User: What surface of the target does this binder cover?

Model: It covers a helical face of a DUF2622 domain-containing protein from Winslowiella, where leucine, isoleucine and alanine side chains lie among charged ones. The binder is a nanobody. Every structure and every effect on binding described here is computed, not measured.

User: These are the sequences, numbered sequentially along each chain rather than by an antibody scheme.

Target: MANFTVRIELNQATYDDLERLHDLLLAAGYSNLIEDISGTRFYLPLKEYVLASNSSAQQVLKQVERIAASVRPDPKILVTEAVSRCWLLAER

Starting nanobody: EVQLQASGGGLVQAGGSLRLSCAASRSISEFLFMGWYRQAPGKQRELVASIFRTGIIEYPDSVKGRFAISRDNAENTVYLQMNSLKPEDTAVYYCNTLDLDDGDFWGQGTQVTVSS

In silico complex, binder last:
């Protein structure tokens, strides 16, 4: 089980495009929240999502590309398999 | 492979109602969303309603309050209840889904005609 952070940028996206991307990513099991050891949840920065999965980073990239491209063509995507994460973010 | 069968279109007077159905050949709980689009002659296809696997529902402003999307997982069917129909709602209505592994699927469409 690996922890992934995914950053997605859509070209010339409208607000409705970003809302749809968000809803699709949530439907696919991604989250815009990150949880600390106490169970407190924090909002990630815009364009960032997290996923815990047994998939490889390449498989995660393929899935995210399919989702993002369904909203707008030629998305920019970075998938990172995290070793550790630290943050200063707003509590949910 | 997913097959989507849209039905329930027809001719109705302005102010009337219709209910569209979209039956899927697989469990609809597997899809990221089920959606309805429409296309009038000479116009671009536009989103009418979506229901996501999470249960979130989206409508454009043009139909909000008049149309309602719902799903029945046991029947593998998504419904679009269309109320207070206007002549500008005249179009072919298509159902659509996205599967993470298999991609986009589209139904063949059902004609809705609203007379004044």
């Amino acid at each position: 089980m690996a922890n992934f952070t995914v950053r997605i940028e859509l070209n010339q996206a409208t607000y409705d495009d970003l809302e749809r991307l968000h809803d699709l990513l949530l439907a696919a099991g991604y989250s815009n929240l990150i949880e600390d050891i106490s169970g407190t949840r924090f909002y990630l920065p815009l364009k960032e999502y997290v996923l815990a999965s047994n998939s490889s980073a390449q498989q995660v990239l393929k899935q995210v590309e399919r989702i993002a491209a369904s909203v707008r063509p030629d998305p920019k995507i970075l998938v990172t398999e995290a070793v550790s994460r630290c943050w200063l973010l707003a509590e949910r | 492979e997913v097959q989507l069968q849209a039905s329930g279109g027809g001719l109705v007077q302005a102010g009337g109602s219709l209910r569209l159905s979209c039956a899927a050949s697989r469990s609809i709980s597997e899809f990221l969303f089920m959606g309805w689009y429409r296309q009038a002659p000479g116009k671009q296809r536009e989103l009418v309603a979506s229901i996501f696997r999470t249960g979130i529902i989206e409508y454009p402003d043009s139909v909000k309050g008049r149309f309602a999307i719902s799903r029945d997982n046991a029947e593998n069917t998504v419904y679009l209840q269309m109320n207070s129909l206007k002549p500008e709602d005249t179009a072919v209505y298509y159902c659509n889904t996205l599967d993470l592994d298999d991609g986009d699927f589209w139904g063949q469409g059902t004609q809705v005609t609203v007379s004044s």

Each mutant is made from the working design, the best so far, and compared with it. Is L100A in the nanobody a gain or a loss for binding?

Model: Seemingly a large loss, by the prediction. L100, in CDR3, rests against the target's Q63 and I67, and its backbone hydrogen-bonds to R66. The mutant has no reliable pose, perhaps because this design cannot spare the leucine's packing. The starting nanobody remains the working design.

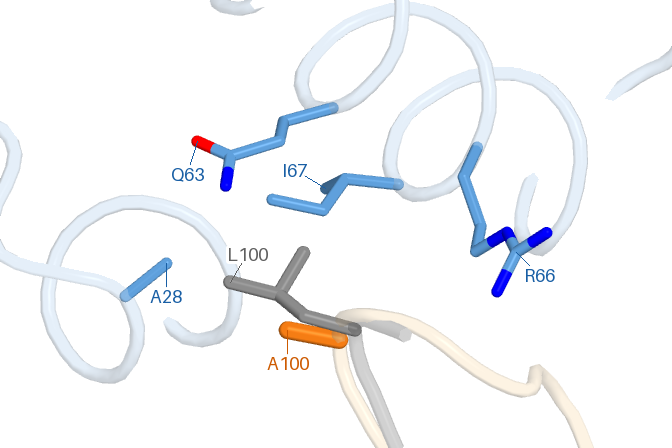
L100A overlaid on the earlier pose, with the old side chain gray, the new one orange, and target residues Q63, R66 and I67 blue. Only one of the repeated predictions is pictured each time, with dashes for its possible hydrogen bonds; the text goes by what most predictions agree on, which may be fewer bonds.

User: How does F33M alter the interaction?

Model: The predicted interaction is diminished. F33, in CDR1, lies against the target's L24, and with methionine the binder cannot be placed with confidence. A flexible chain may be a poor substitute for a flat, rigid ring, so F33 stays.

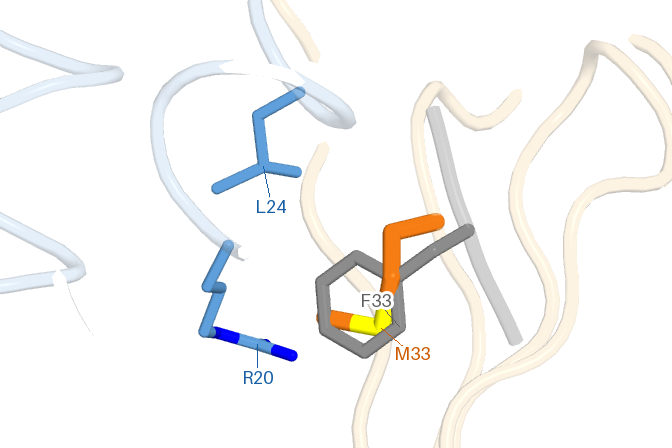
F33M beside target residues R20 and L24.

User: Does T54Y with L98V strengthen or weaken the complex?

Model: It weakens the modelled complex greatly. T54, in CDR2, touches the target's L26 and A27, while L98, in CDR3, only grazes S70. No dependable pose emerges. Tyrosine could be too bulky or valine too short, but the pair cannot tell us which, and both are dropped.

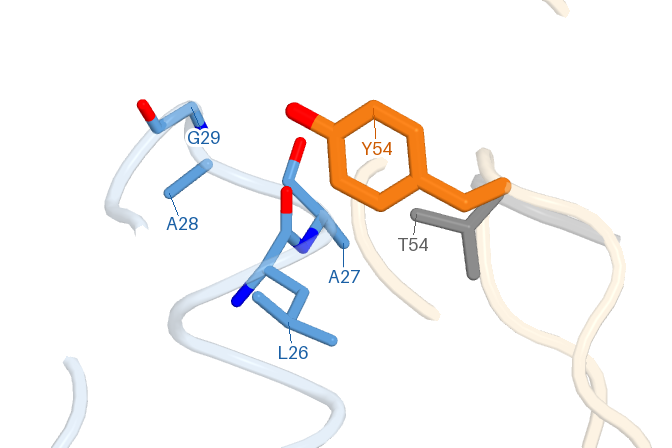
T54Y overlaid on the earlier pose, near target residues L26 and A27.

User: Is F52S with L100E a gain or a loss?

Model: A large predicted loss. F52, in CDR2, covers the target's D23 and L24, and L100 meets Q63 and I67. Serine removes a ring, and glutamate brings charge toward a nonpolar side chain. Either could explain why the pose becomes uncertain, and neither is kept.

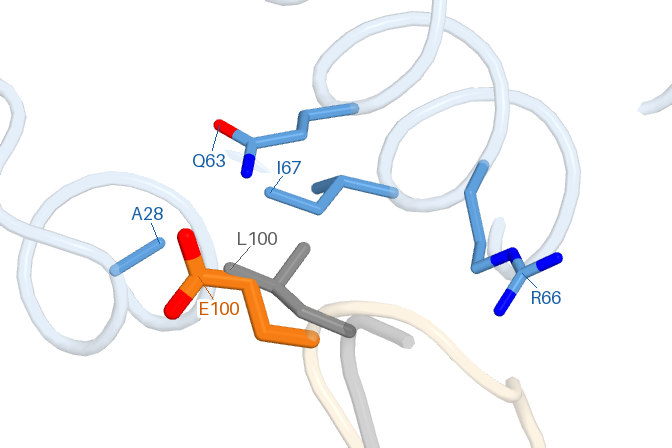
L100E overlaid on the earlier pose, near target residues Q63, R66 and I67.

User: What does F33L do to the interaction?

Model: It is sharply diminished in the prediction, with no trustworthy pose. Leucine, like methionine, preserves the greasy character facing the target's L24, yet neither replaces phenylalanine. That suggests the ring's size and shape matter, and F33 again stays.

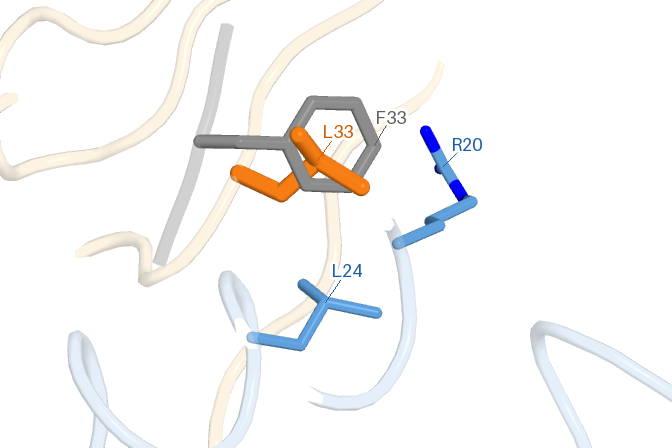
F33L beside target residues R20 and L24.

User: Does L32I together with F33L strengthen or weaken the complex?

Model: It is predicted to weaken it greatly. The binder's L32, in CDR1, nestles among the target's L24, A27, A28 and I67, next to F33. This mutant lacks a settled pose and is set aside. Since F33L does similar damage alone, we learn little about isoleucine.

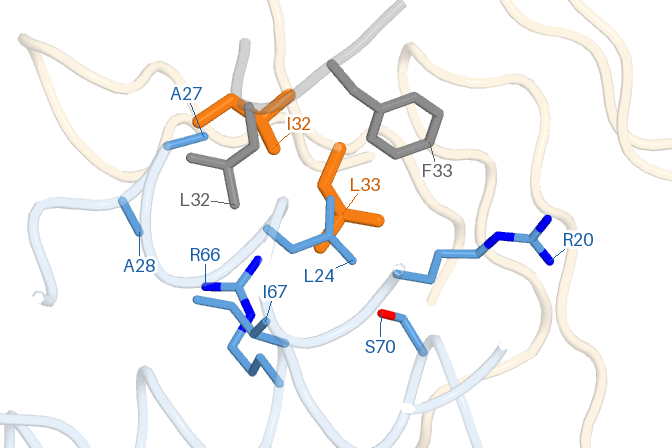
L32I and F33L near target residues L24, A27, A28 and I67.

User: Is L98A a gain or a loss?

Model: Seemingly a large loss in the model, which offers no firm pose. The binder's L98 only brushes the target's S70, so its contacts do not explain this. It may help shape CDR3, and it is retained.

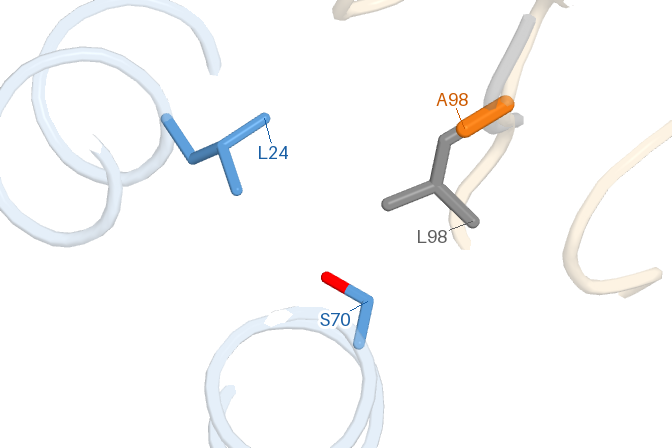
L98A overlaid on the earlier pose, near target residues L24 and S70.

User: How does G103D change the interaction?

Model: The computed interaction is much diminished. G103, in CDR3, lies at the fringe of the target's R66. Aspartate could in principle pair with that arginine, but no convincing pose results. The loop may need backbone angles that glycine adopts most easily, so G103 stays.

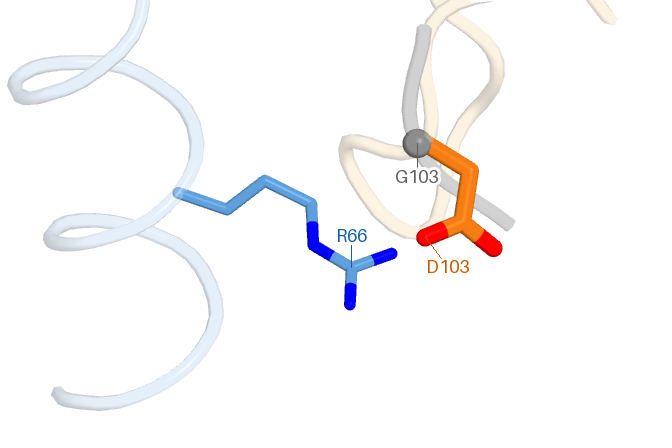
G103D overlaid on the earlier pose, near target residue R66.

User: Does D102E strengthen or weaken the complex?

Model: It strengthens the predicted complex. This CDR3 residue makes only glancing contact with the target's R66, before and after. Glutamate carries the same charge on a longer side chain, but its contacts do not account for the gain. The working design now carries E102.

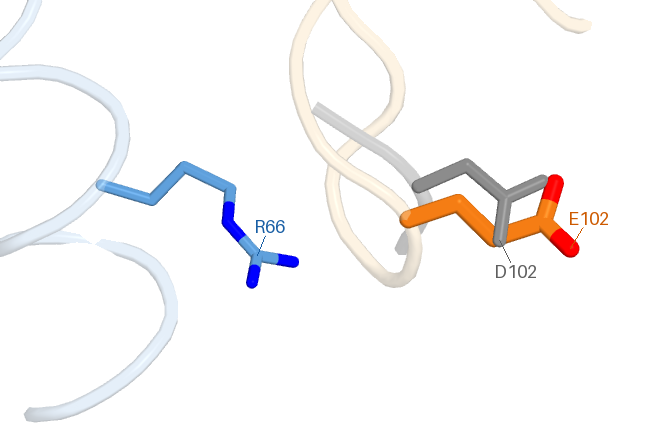
D102E beside target residue R66.

User: Is L98V on its own a gain or a loss?

Model: A large predicted loss. In the working design, L98 now leans on the target's R66, and with valine the placement becomes unreliable. Alanine and valine are both shorter than leucine, so reach may be what this position needs. L98 is kept.

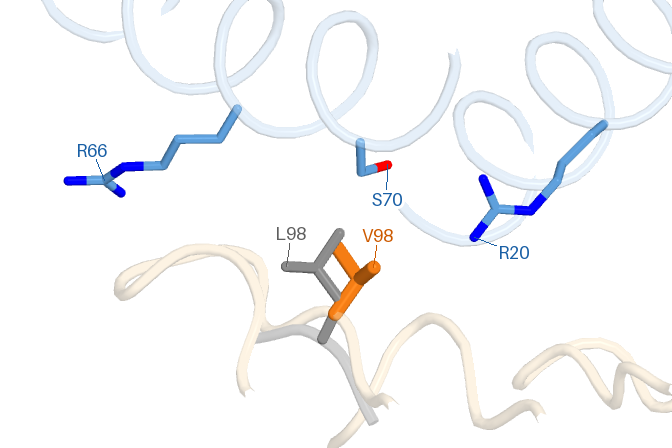
L98V near target residues R20, R66 and S70.

User: How does E58R combined with L100A alter the interaction?

Model: The modelled interaction is enhanced. The binder's E58, in CDR2, forms a salt bridge with the target's R20 but sits close to the like charges of E19 and D23. R58 instead forms salt bridges with both acids and lies against E19. A100 keeps the Q63 contact and the backbone hydrogen bond to R66, but loses I67.

Elsewhere, the binder's F33 gains contact with R20, its L98 trades R66 for L24, and its S50 loses a hydrogen bond to R20. Because L100A alone hurt the starting design, turning repulsion into attraction at position 58 is the likelier cause, though E58R is not tested alone. Both mutations enter the working design.

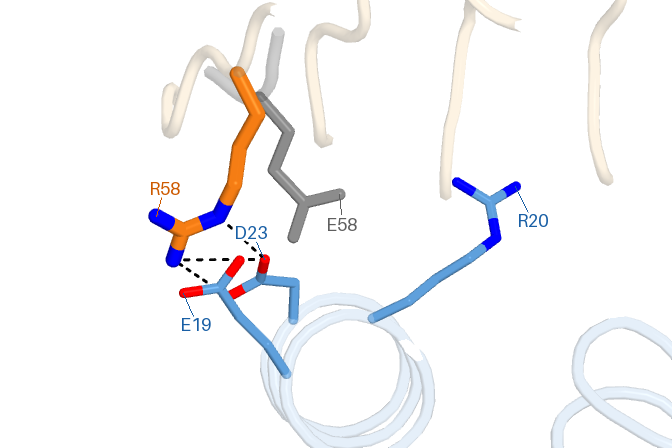
E58R beside target residues E19, R20 and D23.

User: Does R53I with A100I strengthen or weaken the complex?

Model: It weakens it greatly, by the prediction. The binder's R53, in CDR2, touches the target's A27 and hydrogen-bonds to its backbone. I53 keeps the contact but has no side-chain donor, and neighboring T54 loses touch with L26. I100 makes the same contacts as alanine, without regaining I67. The lost hydrogen bond is a plausible cause, but the mutations are not separated, and neither is adopted.

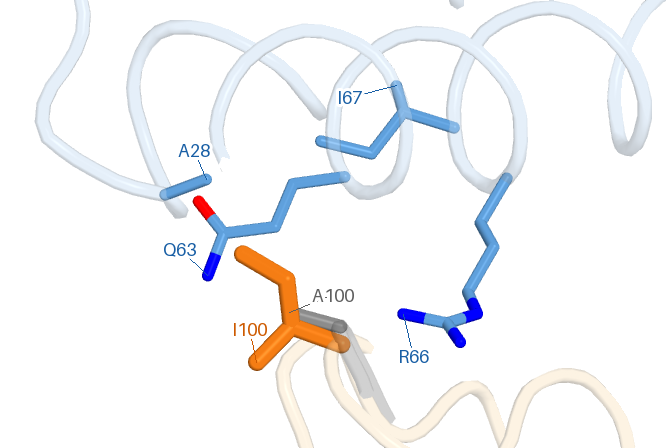
A100I near target residues Q63, R66 and I67.

User: Is R58N a gain or a loss?

Model: Seemingly a large loss, as computed. Asparagine is shorter and neutral, so it cannot reproduce the arginine's salt bridges to the target's E19 and D23. The binder has no assured pose, and R58 stays.

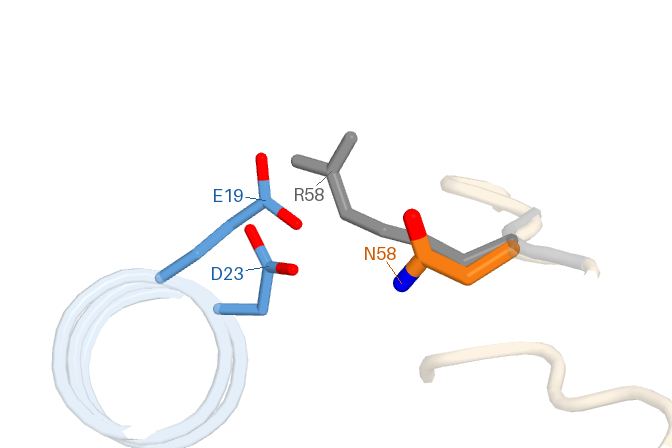
R58N overlaid on the earlier pose, near target residues E19 and D23.

User: What do F33D and R58P together do to the interaction?

Model: It is severely diminished in the model, leaving the pose in doubt. Aspartate replaces the ring lying on the target's R20 and L24. Proline removes the charge facing E19 and D23 and constrains the backbone. Either could be responsible, and both are discarded.

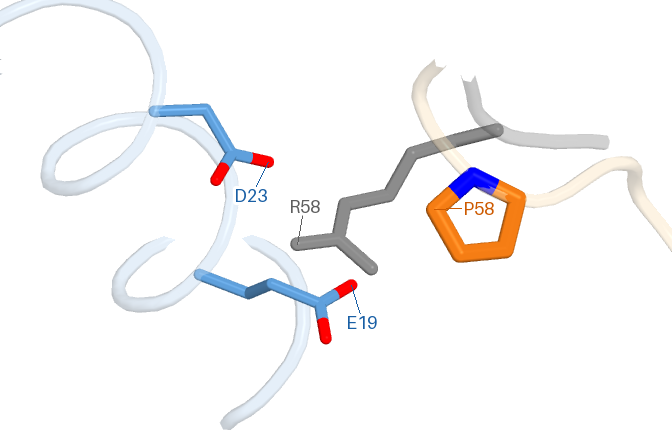
R58P overlaid on the earlier pose, near target residues E19 and D23.

User: Does R58S strengthen or weaken the complex?

Model: It is expected to weaken it greatly, and no clear pose is found. Serine, like asparagine, can hydrogen-bond, but polarity alone seems insufficient opposite the target's E19 and D23. Positive charge and length probably both count, so R58 remains.

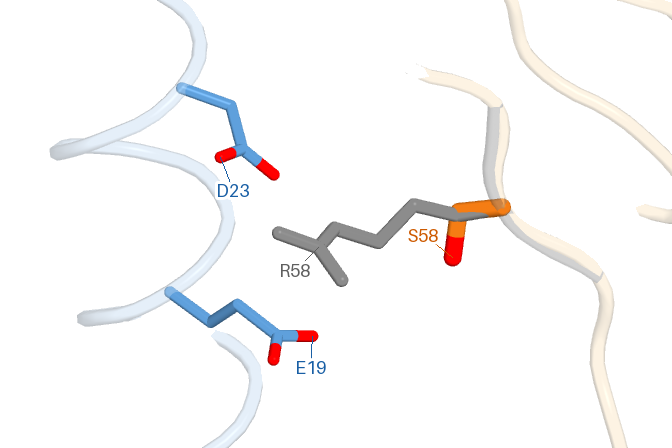
R58S overlaid on the earlier pose, near target residues E19 and D23.

User: Is E102T a gain or a loss?

Model: Seemingly neither; the prediction is a wash. Threonine skims the target's R66 just as glutamate does, which suggests that negative charge is not required here. The working design keeps E102.

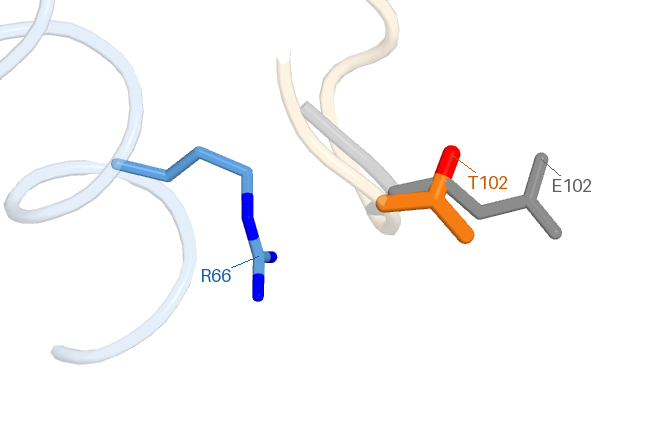
E102T beside target residue R66.

User: How does L32I by itself alter the interaction?

Model: The predicted interaction is enhanced. In the working design, L32 touches the target's A27, A28 and I67, and isoleucine keeps these while adding L24. In CDR3, the binder's D101 gains a hydrogen bond to Q63, while A100 loses its backbone bond to R66. With F33 intact, isoleucine's different branching appears to fit this nonpolar patch better. I32 is carried forward.

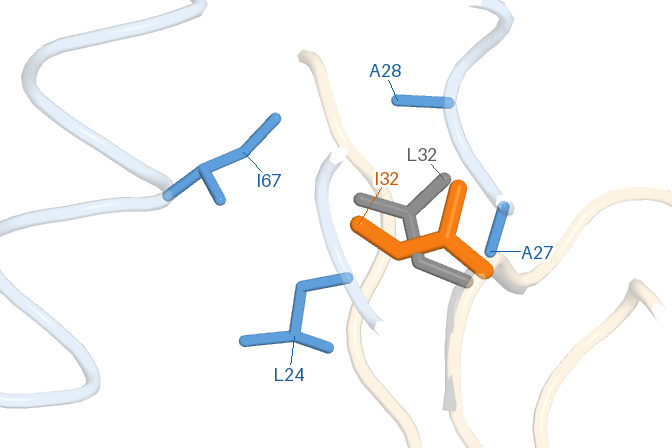
L32I among target residues L24, A27, A28 and I67.

User: Which design is best overall?

Model: The one carrying L32I, E58R, L100A and D102E. It is predicted to bind far better than the starting nanobody, with a confidently modelled interface.

Final nanobody: EVQLQASGGGLVQAGGSLRLSCAASRSISEFIFMGWYRQAPGKQRELVASIFRTGIIRYPDSVKGRFAISRDNAENTVYLQMNSLKPEDTAVYYCNTLDADEGDFWGQGTQVTVSS

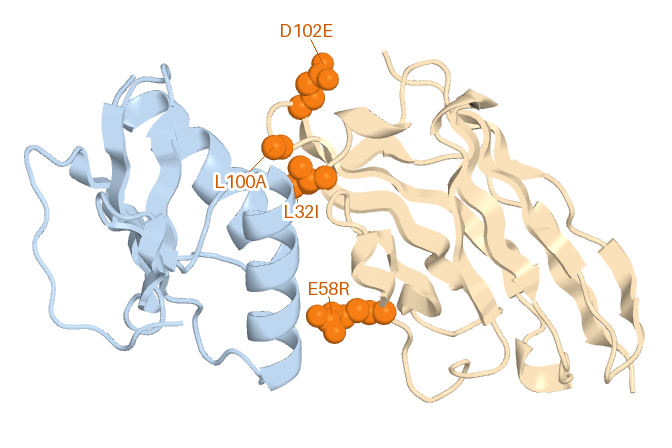
The final complex, with the target pale blue, the binder pale orange, and side chains that differ from the start as orange spheres.

User: What does this target want from a binder?

Model: The predictions favor nonpolar side chains of particular shapes over the target's L24, A27, A28 and I67: isoleucine at binder position 32, phenylalanine at 33 and leucine at 98. They also favor a long, positive side chain at 58, where arginine pairs with the target's E19 and D23.

The binder's F52, T54 and I56 cover the stretch from D23 to A27, and R53 hydrogen-bonds to the A27 backbone, though none is tested alone. The binder's D101 holds Q63 and R66 through hydrogen bonds. Position 100 depends on context, with alanine accepted only in designs carrying R58, while 102 takes glutamate or threonine about equally well.

The predictions argue against swapping the ring at 33 for an aliphatic chain, shortening L98, putting a short neutral residue at 58, or replacing G103 with aspartate. Even residues that scarcely meet the target can matter to the modelled complex.